This site asks a binder to cover an irregular, largely nonpolar surface while satisfying the polar groups within it. A proline-rich loop and short strands offer rings, aliphatic side chains and exposed backbone, and a neighboring helix adds acidic side chains that are costly to bury without a partner. The target is a PemK/MazF family toxin from a type II toxin-antitoxin system of Alphaproteobacteria, and the binder is a nanobody. Nothing here is measured: all structures and effects on binding are model predictions.

Target sequence: MVAAQDQFPDAGDLYWLDFGEASGHEQSGRRPALVVSPRSYNSSSSFVVVCPVTRQSKPWPYKVPLVASSEISGFVLVDQVRSVDRRLRLRRFGGRASDDSLSEVRSVLASILGIPVAP

Starting nanobody: QVQLVESGGGLVQAGGSLRLSCAASGSSISIYNVGWYRQAPGKQRDFLAVITSGGLINYADSVKGRFTISRDNAKNTAYLQMNSLKVEDTAVYYCAAWRYGGDGPVYWGQGTQVTVSS

A model of the two together, with the target as the first chain:
């Protein structure tokens, strides 16, 4: 399965997500997001951990600029990290974020979660 | 905490270039994300470019390839190099600084006027 194609998302992958019908705090419609969970988790779980991407450029301490080989552009909303059902929500691969973008996103995420990071 | 002063604006002919400076005082610019924005009369303030404290750089599509953001930590100053200027680039240009982590406000400069004549 994996050898035929890397069909499972990996950290750094961008996807268009389908949020479906709006419910509580969920947004409806298709939105871009950055995968932050590694393939080892994503391939053995129904879920994937993502951060939404916005084109809204107003400064915010938890926005990280997205640098990517992709038509998806904007800012990663790190404080809106969420777990989503992989098969239900991930619709279309949208390219990959740069390693530097992913690294900054993970650093901000660790800070939000109170996880120490080495200097 | 940090105070920002923009300079380098003025009148320039279309096709020309200007370099804007954002001089910081009161704190080291190196710990901040720095962004450039502009506001034309009667319009909302538009994002142009950002350089993060980690060194990531991003641009608005409308200026990509023409504008370059940079920072010189030794001079405590950020820059916006603007090339191939167009009449529609006419606006007041602002720099902003903010930290990751949510402690404290976005700091804004007072702005510098850029006018591009045809």
């Amino acid at each position: 399965m994996v050898a035929a194609q890397d069909q499972f998302p990996d950290a750094g992958d961008l996807y268009w997500l389908d949020f479906g019908e709006a419910s509580g705090h969920e947004q409806s419609g298709r939105r871009p997001a950055l995968v932050v969970s590694p393939r080892s988790y994503n391939s053995s779980s129904s879920f994937v951990v993502v951060c939404p991407v916005t084109r809204q450029s107003k400064p915010w301490p938890y926005k990280v600029p997205l640098v990517a080989s992709s038509e998806i552009s904007g800012f990663v909303l790190v404080d809106q990290v969420r777990s989503v059902d992989r098969r239900l929500r991930l619709r279309r691969f949208g390219g990959r974020a740069s390693d530097d973008s992913l690294s900054e996103v993970r650093s901000v995420l660790a800070s939000i979660l109170g996880i120490p990071v080495a200097p | 905490q940090v105070q920002l002063v923009e300079s380098g604006g003025g009148l320039v002919q279309a096709g020309g270039s200007l370099r804007l400076s954002c001089a910081a005082s009161g704190s080291s610019i190196s710990i901040y994300n720095v962004g450039w924005y502009r506001q034309a009369p009667g319009k909302q303030r538009d994002f142009l470019a950002v350089i993060t404290s980690g060194g990531l750089i991003n641009y608005a599509d409308s200026v990509k390839g023409r504008f370059t953001i940079s920072r010189d930590n030794a001079k405590n100053t950020a820059y916006l190099q603007m090339n191939s200027l167009k009449v529609e680039d006419t606006a007041v240009y602002y720099c902003a600084a903010w930290r990751y982590g949510g402690d404290g406000p976005v700091y804004w400069g007072q702005g510098t006027q850029v006018t591009v004549s045809s």

Numbering runs sequentially along each chain, not by an antibody scheme. At the start, the binder's Tyr37, Trp98 and Val106 meet target Pro59, and its Val50, Thr52 and Asn58 meet target Pro65. Binder Leu56 and Tyr100 reach the helix. Every mutation is in the binder, and each trial is compared with the parent, the best design up to that point.

## Trial 1

N58L with G104L is computed to be favorable, and both carry forward. In CDR2, Leu58 keeps the contact Asn58 makes with target Pro65 and adds target Phe75, a nonpolar pair that suits leucine. In CDR3, Leu104 grazes target Pro61, where glycine has no lasting contact. Either mutation could supply the gain.

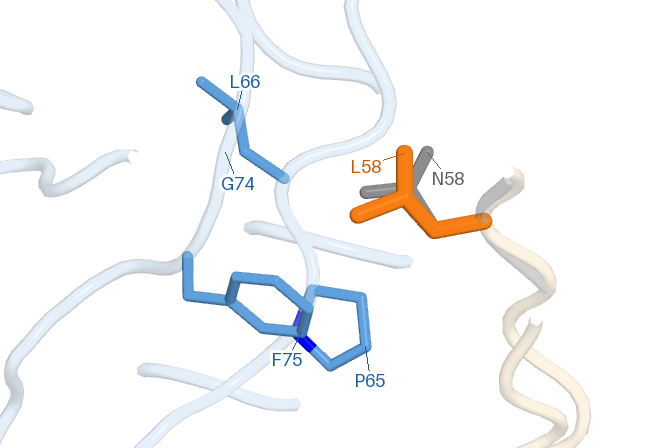
N58L near target Pro65 and Phe75, with the old side chain gray, the new one orange and target residues blue. In every panel, a dashed line is a polar contact in that particular model; the text counts only contacts that most of the models share.

## Trial 2

V50L with G54Y is computed to be strongly unfavorable. The parent's Val50 rests on target Pro65 and its Gly54 skims target Glu104, but the variant cannot be placed reliably. Both CDR2 mutations add bulk, so crowding is plausible.

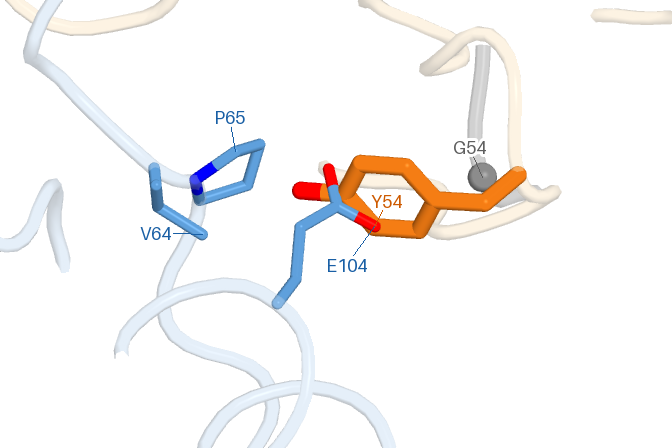
G54Y overlaid on the parent's pose, near target Pro65 and Glu104.

## Trial 3

Together, L56K, Y100L and G101L are computed to be highly unfavorable, leaving the binding mode uncertain. Binder Leu56 lies along target Asp100, Ser101 and Glu104. In CDR3, Tyr100 covers target Val64 and Val108 and hydrogen-bonds to target Glu104, while Gly101 bonds backbone to backbone with target Pro61. Disturbing any of these could be responsible.

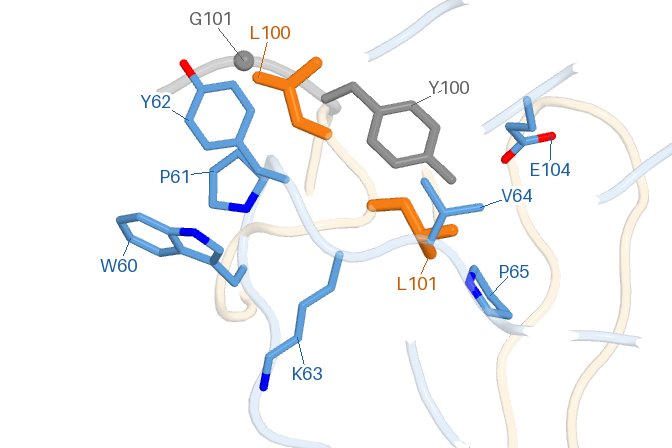
Y100L and G101L overlaid on the parent's pose, near target Pro61, Val64 and Glu104.

## Trial 4

For V50M with Y100F, the computed effect is strongly unfavorable, and no dependable pose emerges. Phenylalanine keeps the ring but lacks the hydroxyl that can bond to target Glu104. Methionine also puts a longer chain beside target Pro65, so the hydroxyl's role is not isolated.

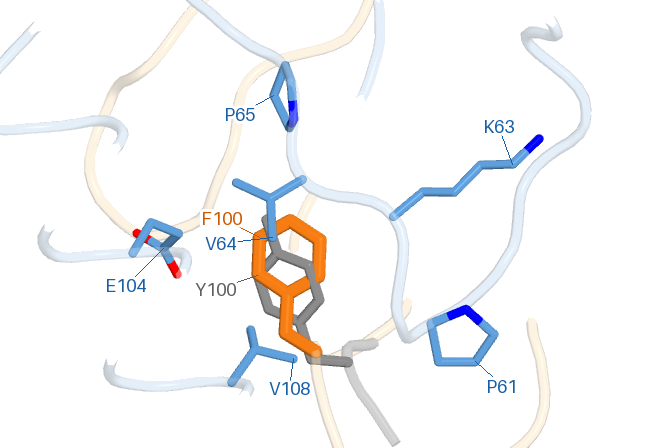
Y100F with target Val64, Glu104 and Val108.

## Trial 5

Y100R plus G101P is also computed to be very unfavorable, with no settled pose. Arginine could in principle pair with target Glu104, but is a poor substitute for a ring against the target's valines. Proline restricts the backbone where the parent bonds to target Pro61.

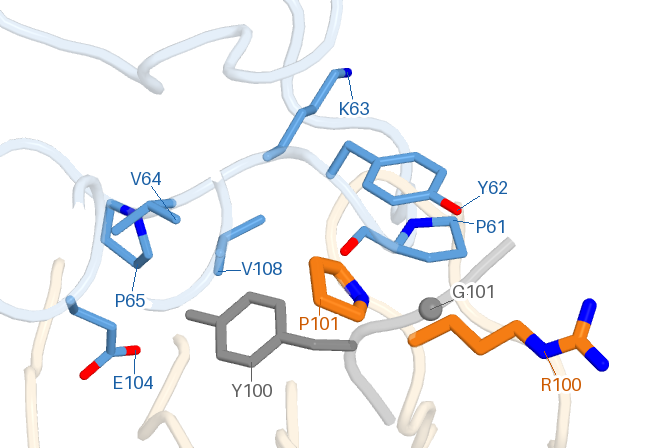
Y100R and G101P overlaid on the parent's pose, near target Pro61, Val64 and Glu104.

## Trial 6

L56I alone is computed to be strongly unfavorable. Leucine fits against target Asp100, Ser101 and Glu104, whereas its isomer yields no reliable complex. Isoleucine branches closer to the backbone, which suggests that shape matters here beyond hydrophobicity.

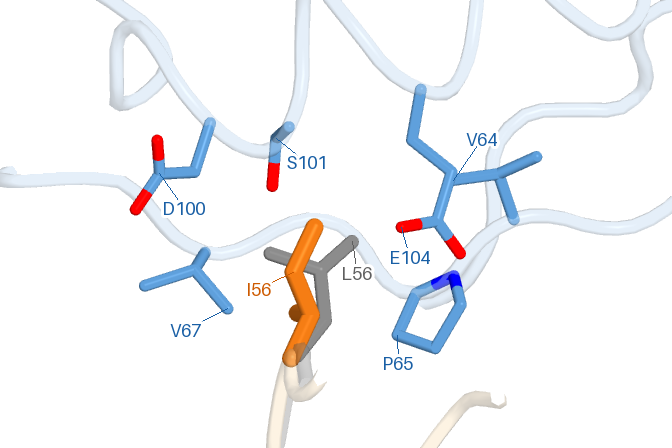
L56I overlaid on the parent's pose, near target Asp100, Ser101 and Glu104.

## Trial 7

Combining I57S and W98K is computed to be markedly unfavorable, and the pose becomes uncertain. Binder Ile57 only brushes target Val67, but Trp98 lies against target Pro59. Aromatic rings pack well on proline, so losing the indole is a plausible, though unseparated, cause.

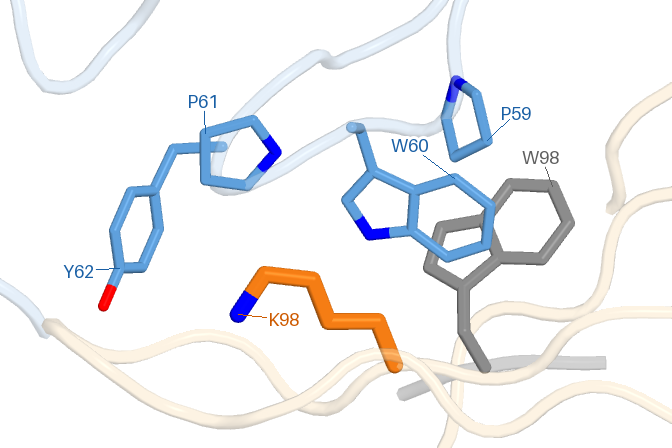
W98K with target Pro59, Trp60 and Pro61.

## Trial 8

G102K is computed to be strongly unfavorable. The backbone at this CDR3 position hydrogen-bonds to target Tyr62 both before and after, so the contacts do not explain the loss. The loop may need glycine's conformational freedom.

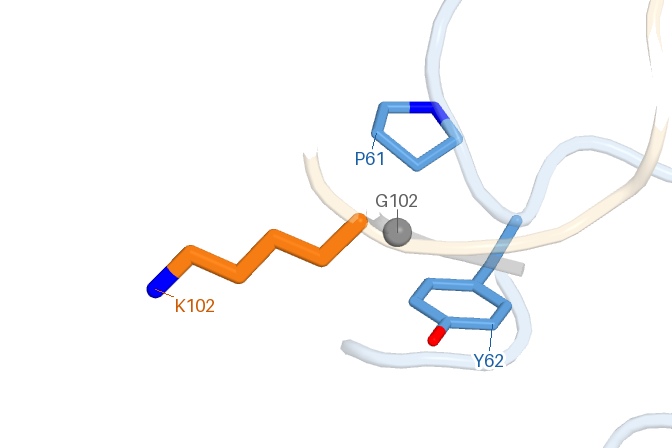
G102K with target Pro61 and Tyr62.

## Trial 9

The computed effect of V106A is favorable, and it joins the parent. Alanine still touches target Pro59, and neighboring binder Pro105 gains contact with target Trp60. The smaller side chain may let this end of CDR3 settle against the target loop.

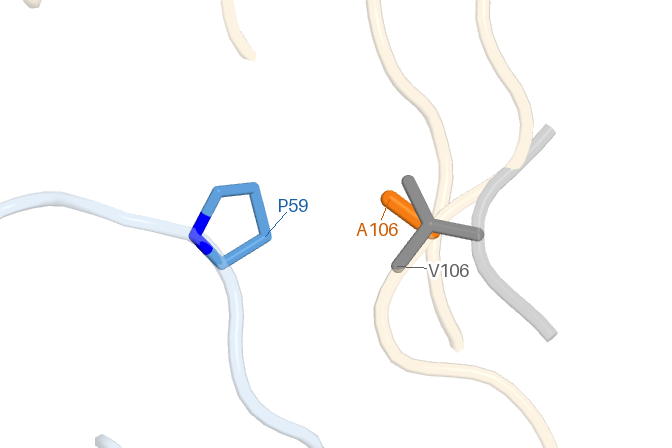
V106A with target Pro59.

## Trial 10

Y100H by itself is computed to be highly unfavorable, with no trustworthy placement of the binder. Histidine is aromatic and can hydrogen-bond, but it is shorter and more polar than tyrosine. It probably cannot both cover target Val64 and Val108 and reach target Glu104.

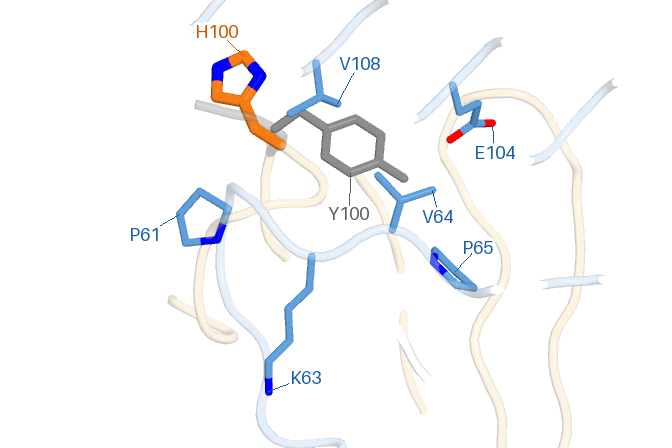
Y100H overlaid on the parent's pose, near target Val64, Glu104 and Val108.

## Trial 11

The set T52R, G54L and Y100P is computed to be strongly unfavorable, and its pose is unresolved. Binder Thr52 touches target Pro65 and, like Tyr100, hydrogen-bonds to target Glu104. The set replaces both partners of that carboxylate and adds bulk beside it at position 54.

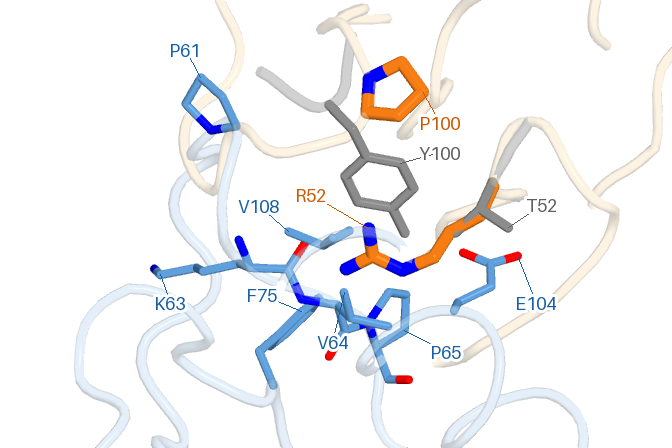
T52R and Y100P overlaid on the parent's pose, near target Val64, Pro65 and Glu104.

## Trial 12

G54S, L104I and P105N together are computed to be favorable, and all three are kept. Ser54 forms a hydrogen bond to target Glu104, which glycine merely skims. Binder Ile104 packs against target Trp60, a contact that position 105 gives up on becoming asparagine. Binder Thr52 also gains packing on target Glu104, and Leu56 on target Pro65. The credit cannot be divided among the mutations.

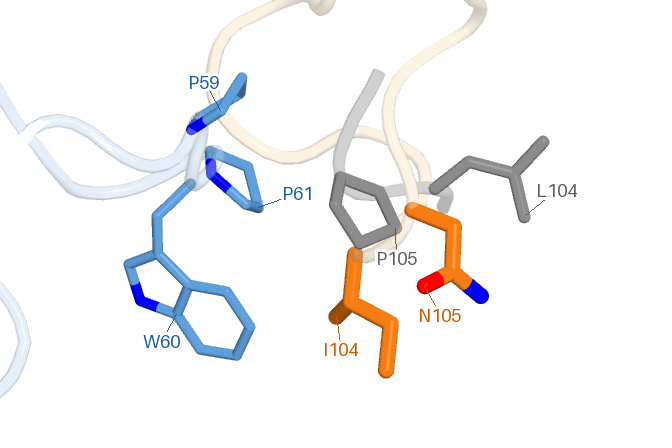
L104I and P105N with target Pro59, Trp60 and Pro61.

## Trial 13

With I57V, W98L and G102V, the result is computed to be very unfavorable and the complex is poorly defined. Binder positions 57 and 102 make only glancing contact, with target Val67 and Pro61 respectively. Losing the indole on target Pro59 could matter, as could stiffening CDR3 with valine.

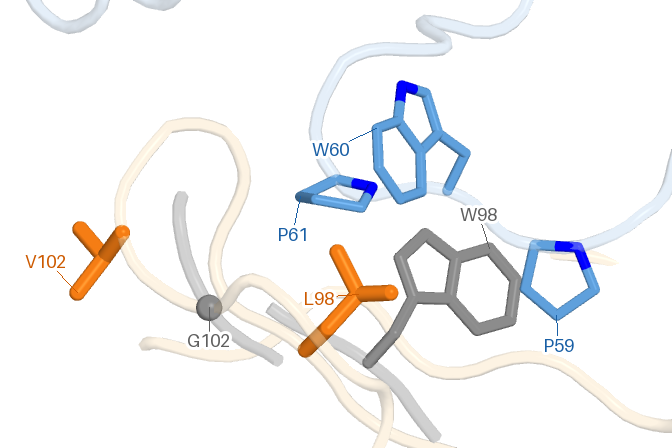
W98L and G102V with target Pro59, Trp60 and Pro61.

## Trial 14

V50H with I104L is computed to be unfavorable. His50 contacts target Phe75 in place of Pro65, while binder Leu104 keeps target Trp60 and adds Pro61. Trading valine's nonpolar fit for a polar ring may be the cost, though the two mutations are not separated.

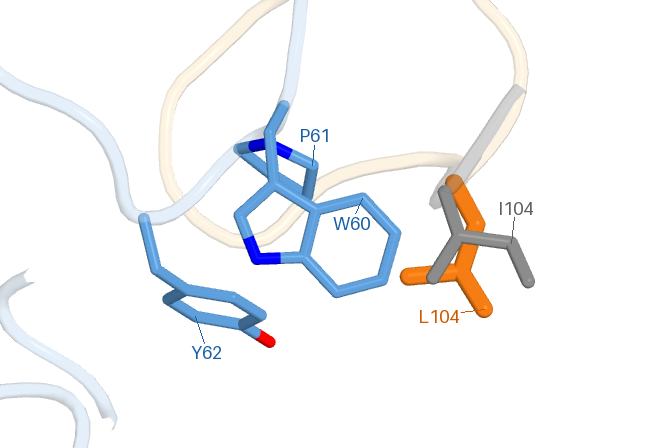
I104L with target Trp60, Pro61 and Tyr62.

## Trial 15

A strongly unfavorable effect is computed for W98E with R99Y, and no clear pose remains. Glutamate offers a charge where tryptophan offers target Pro59 a broad ring. The parent's Arg99 hardly touches target Pro61, though replacing it could alter CDR3 itself.

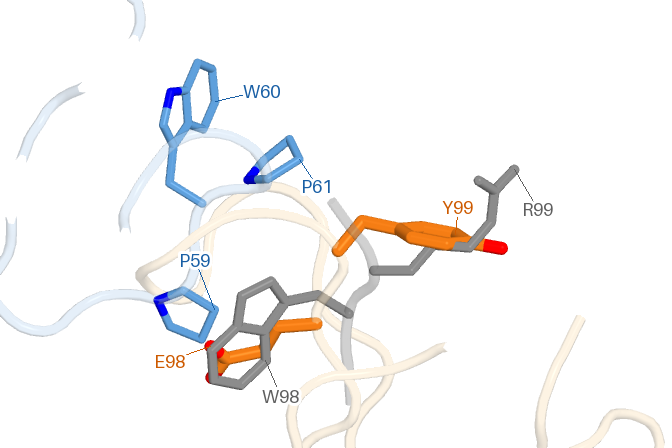
W98E and R99Y overlaid on the parent's pose, near target Pro59, Trp60 and Pro61.

## Trial 16

Pairing I57H with A96T is computed to be unfavorable. Before and after, binder position 57 only grazes target Val67, and position 96 target Pro59. These contacts leave the result unexplained.

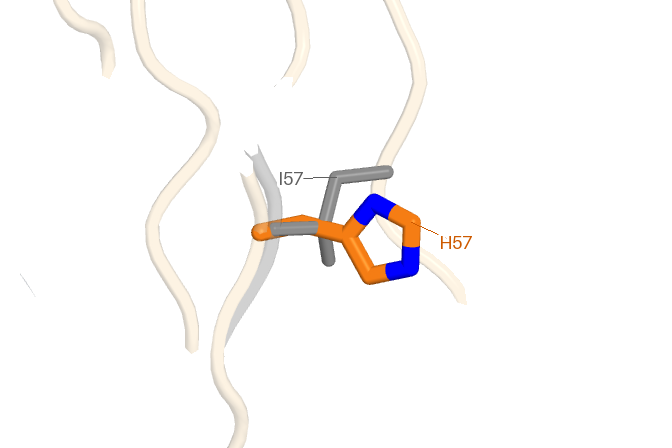
I57H, with no target residue close enough to be drawn.

## Trial 17

S54D with A106N is computed to be unfavorable. Asp54 replaces serine's hydrogen bond to target Glu104 with a nearby like charge. Asn106 stays on target Pro59 and gains a hydrogen bond to its backbone. Repulsion may outweigh that bond, but the larger residue at 106 could also carry a cost.

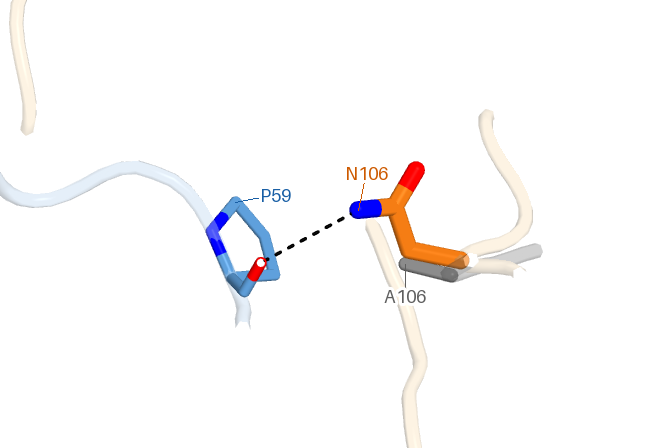
A106N with target Pro59.

## Trial 18

T52M, G101R and D103G are jointly computed to be strongly unfavorable, without a credible pose. Methionine lacks threonine's hydroxyl for target Glu104, and arginine may distort the backbone that bonds to target Pro61. Binder Asp103 has only marginal contact with that proline, but glycine could loosen the loop.

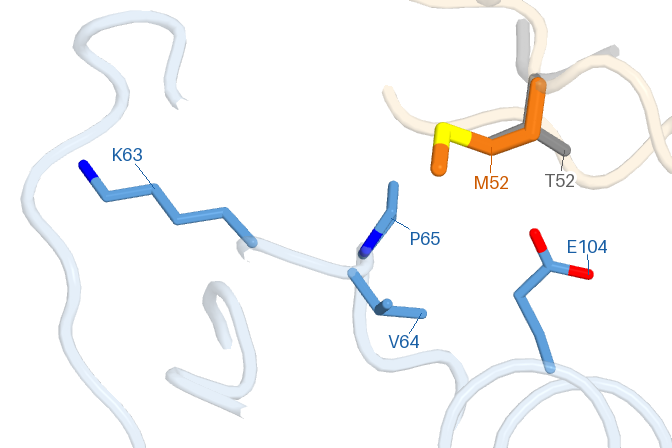
T52M with target Val64, Pro65 and Glu104.

## The best design and what the target wants

The best design comes from trial 12 and carries G54S, N58L, G104I, P105N and V106A. It is computed to be far more favorable than the start, with a confidently predicted interface.

Final nanobody: QVQLVESGGGLVQAGGSLRLSCAASGSSISIYNVGWYRQAPGKQRDFLAVITSSGLILYADSVKGRFTISRDNAKNTAYLQMNSLKVEDTAVYYCAAWRYGGDINAYWGQGTQVTVSS

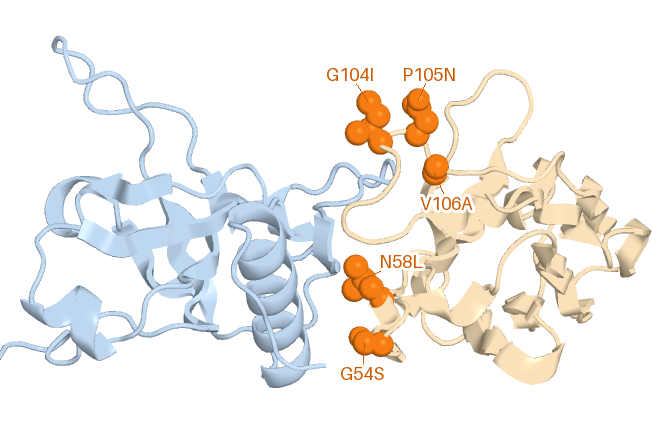
The whole final complex, with the target pale blue, the binder pale orange and side chains that differ from the start as orange spheres.

At the helix, the predictions favor neutral hydrogen-bond donors around target Glu104, supplied by binder Thr52, Ser54 and Tyr100. Tyr100 also covers target Val64 and Val108, and binder Leu56 spans the helix and target Pro65 and Val67. Both appear to need their exact shape, since histidine at 100 and isoleucine at 56 each lose the predicted pose unaided.

On the strands, the predictions favor nonpolar cover for target Pro65 and Phe75, from binder Val50, Leu58 and framework Phe47. Along the loop, they favor aromatic Tyr37, Trp98 and Trp108 around target Pro59, a small Ala106 beside them, and an aliphatic Ile104 on target Trp60. Binder Gly101 supplies a backbone bond to target Pro61, and Gly102 is preferred over lysine.

The predictions argue against enlarging binder position 50, putting bulk or negative charge at 54, and replacing Thr52, Trp98 or Gly101, although each of these warnings rests on combined mutations.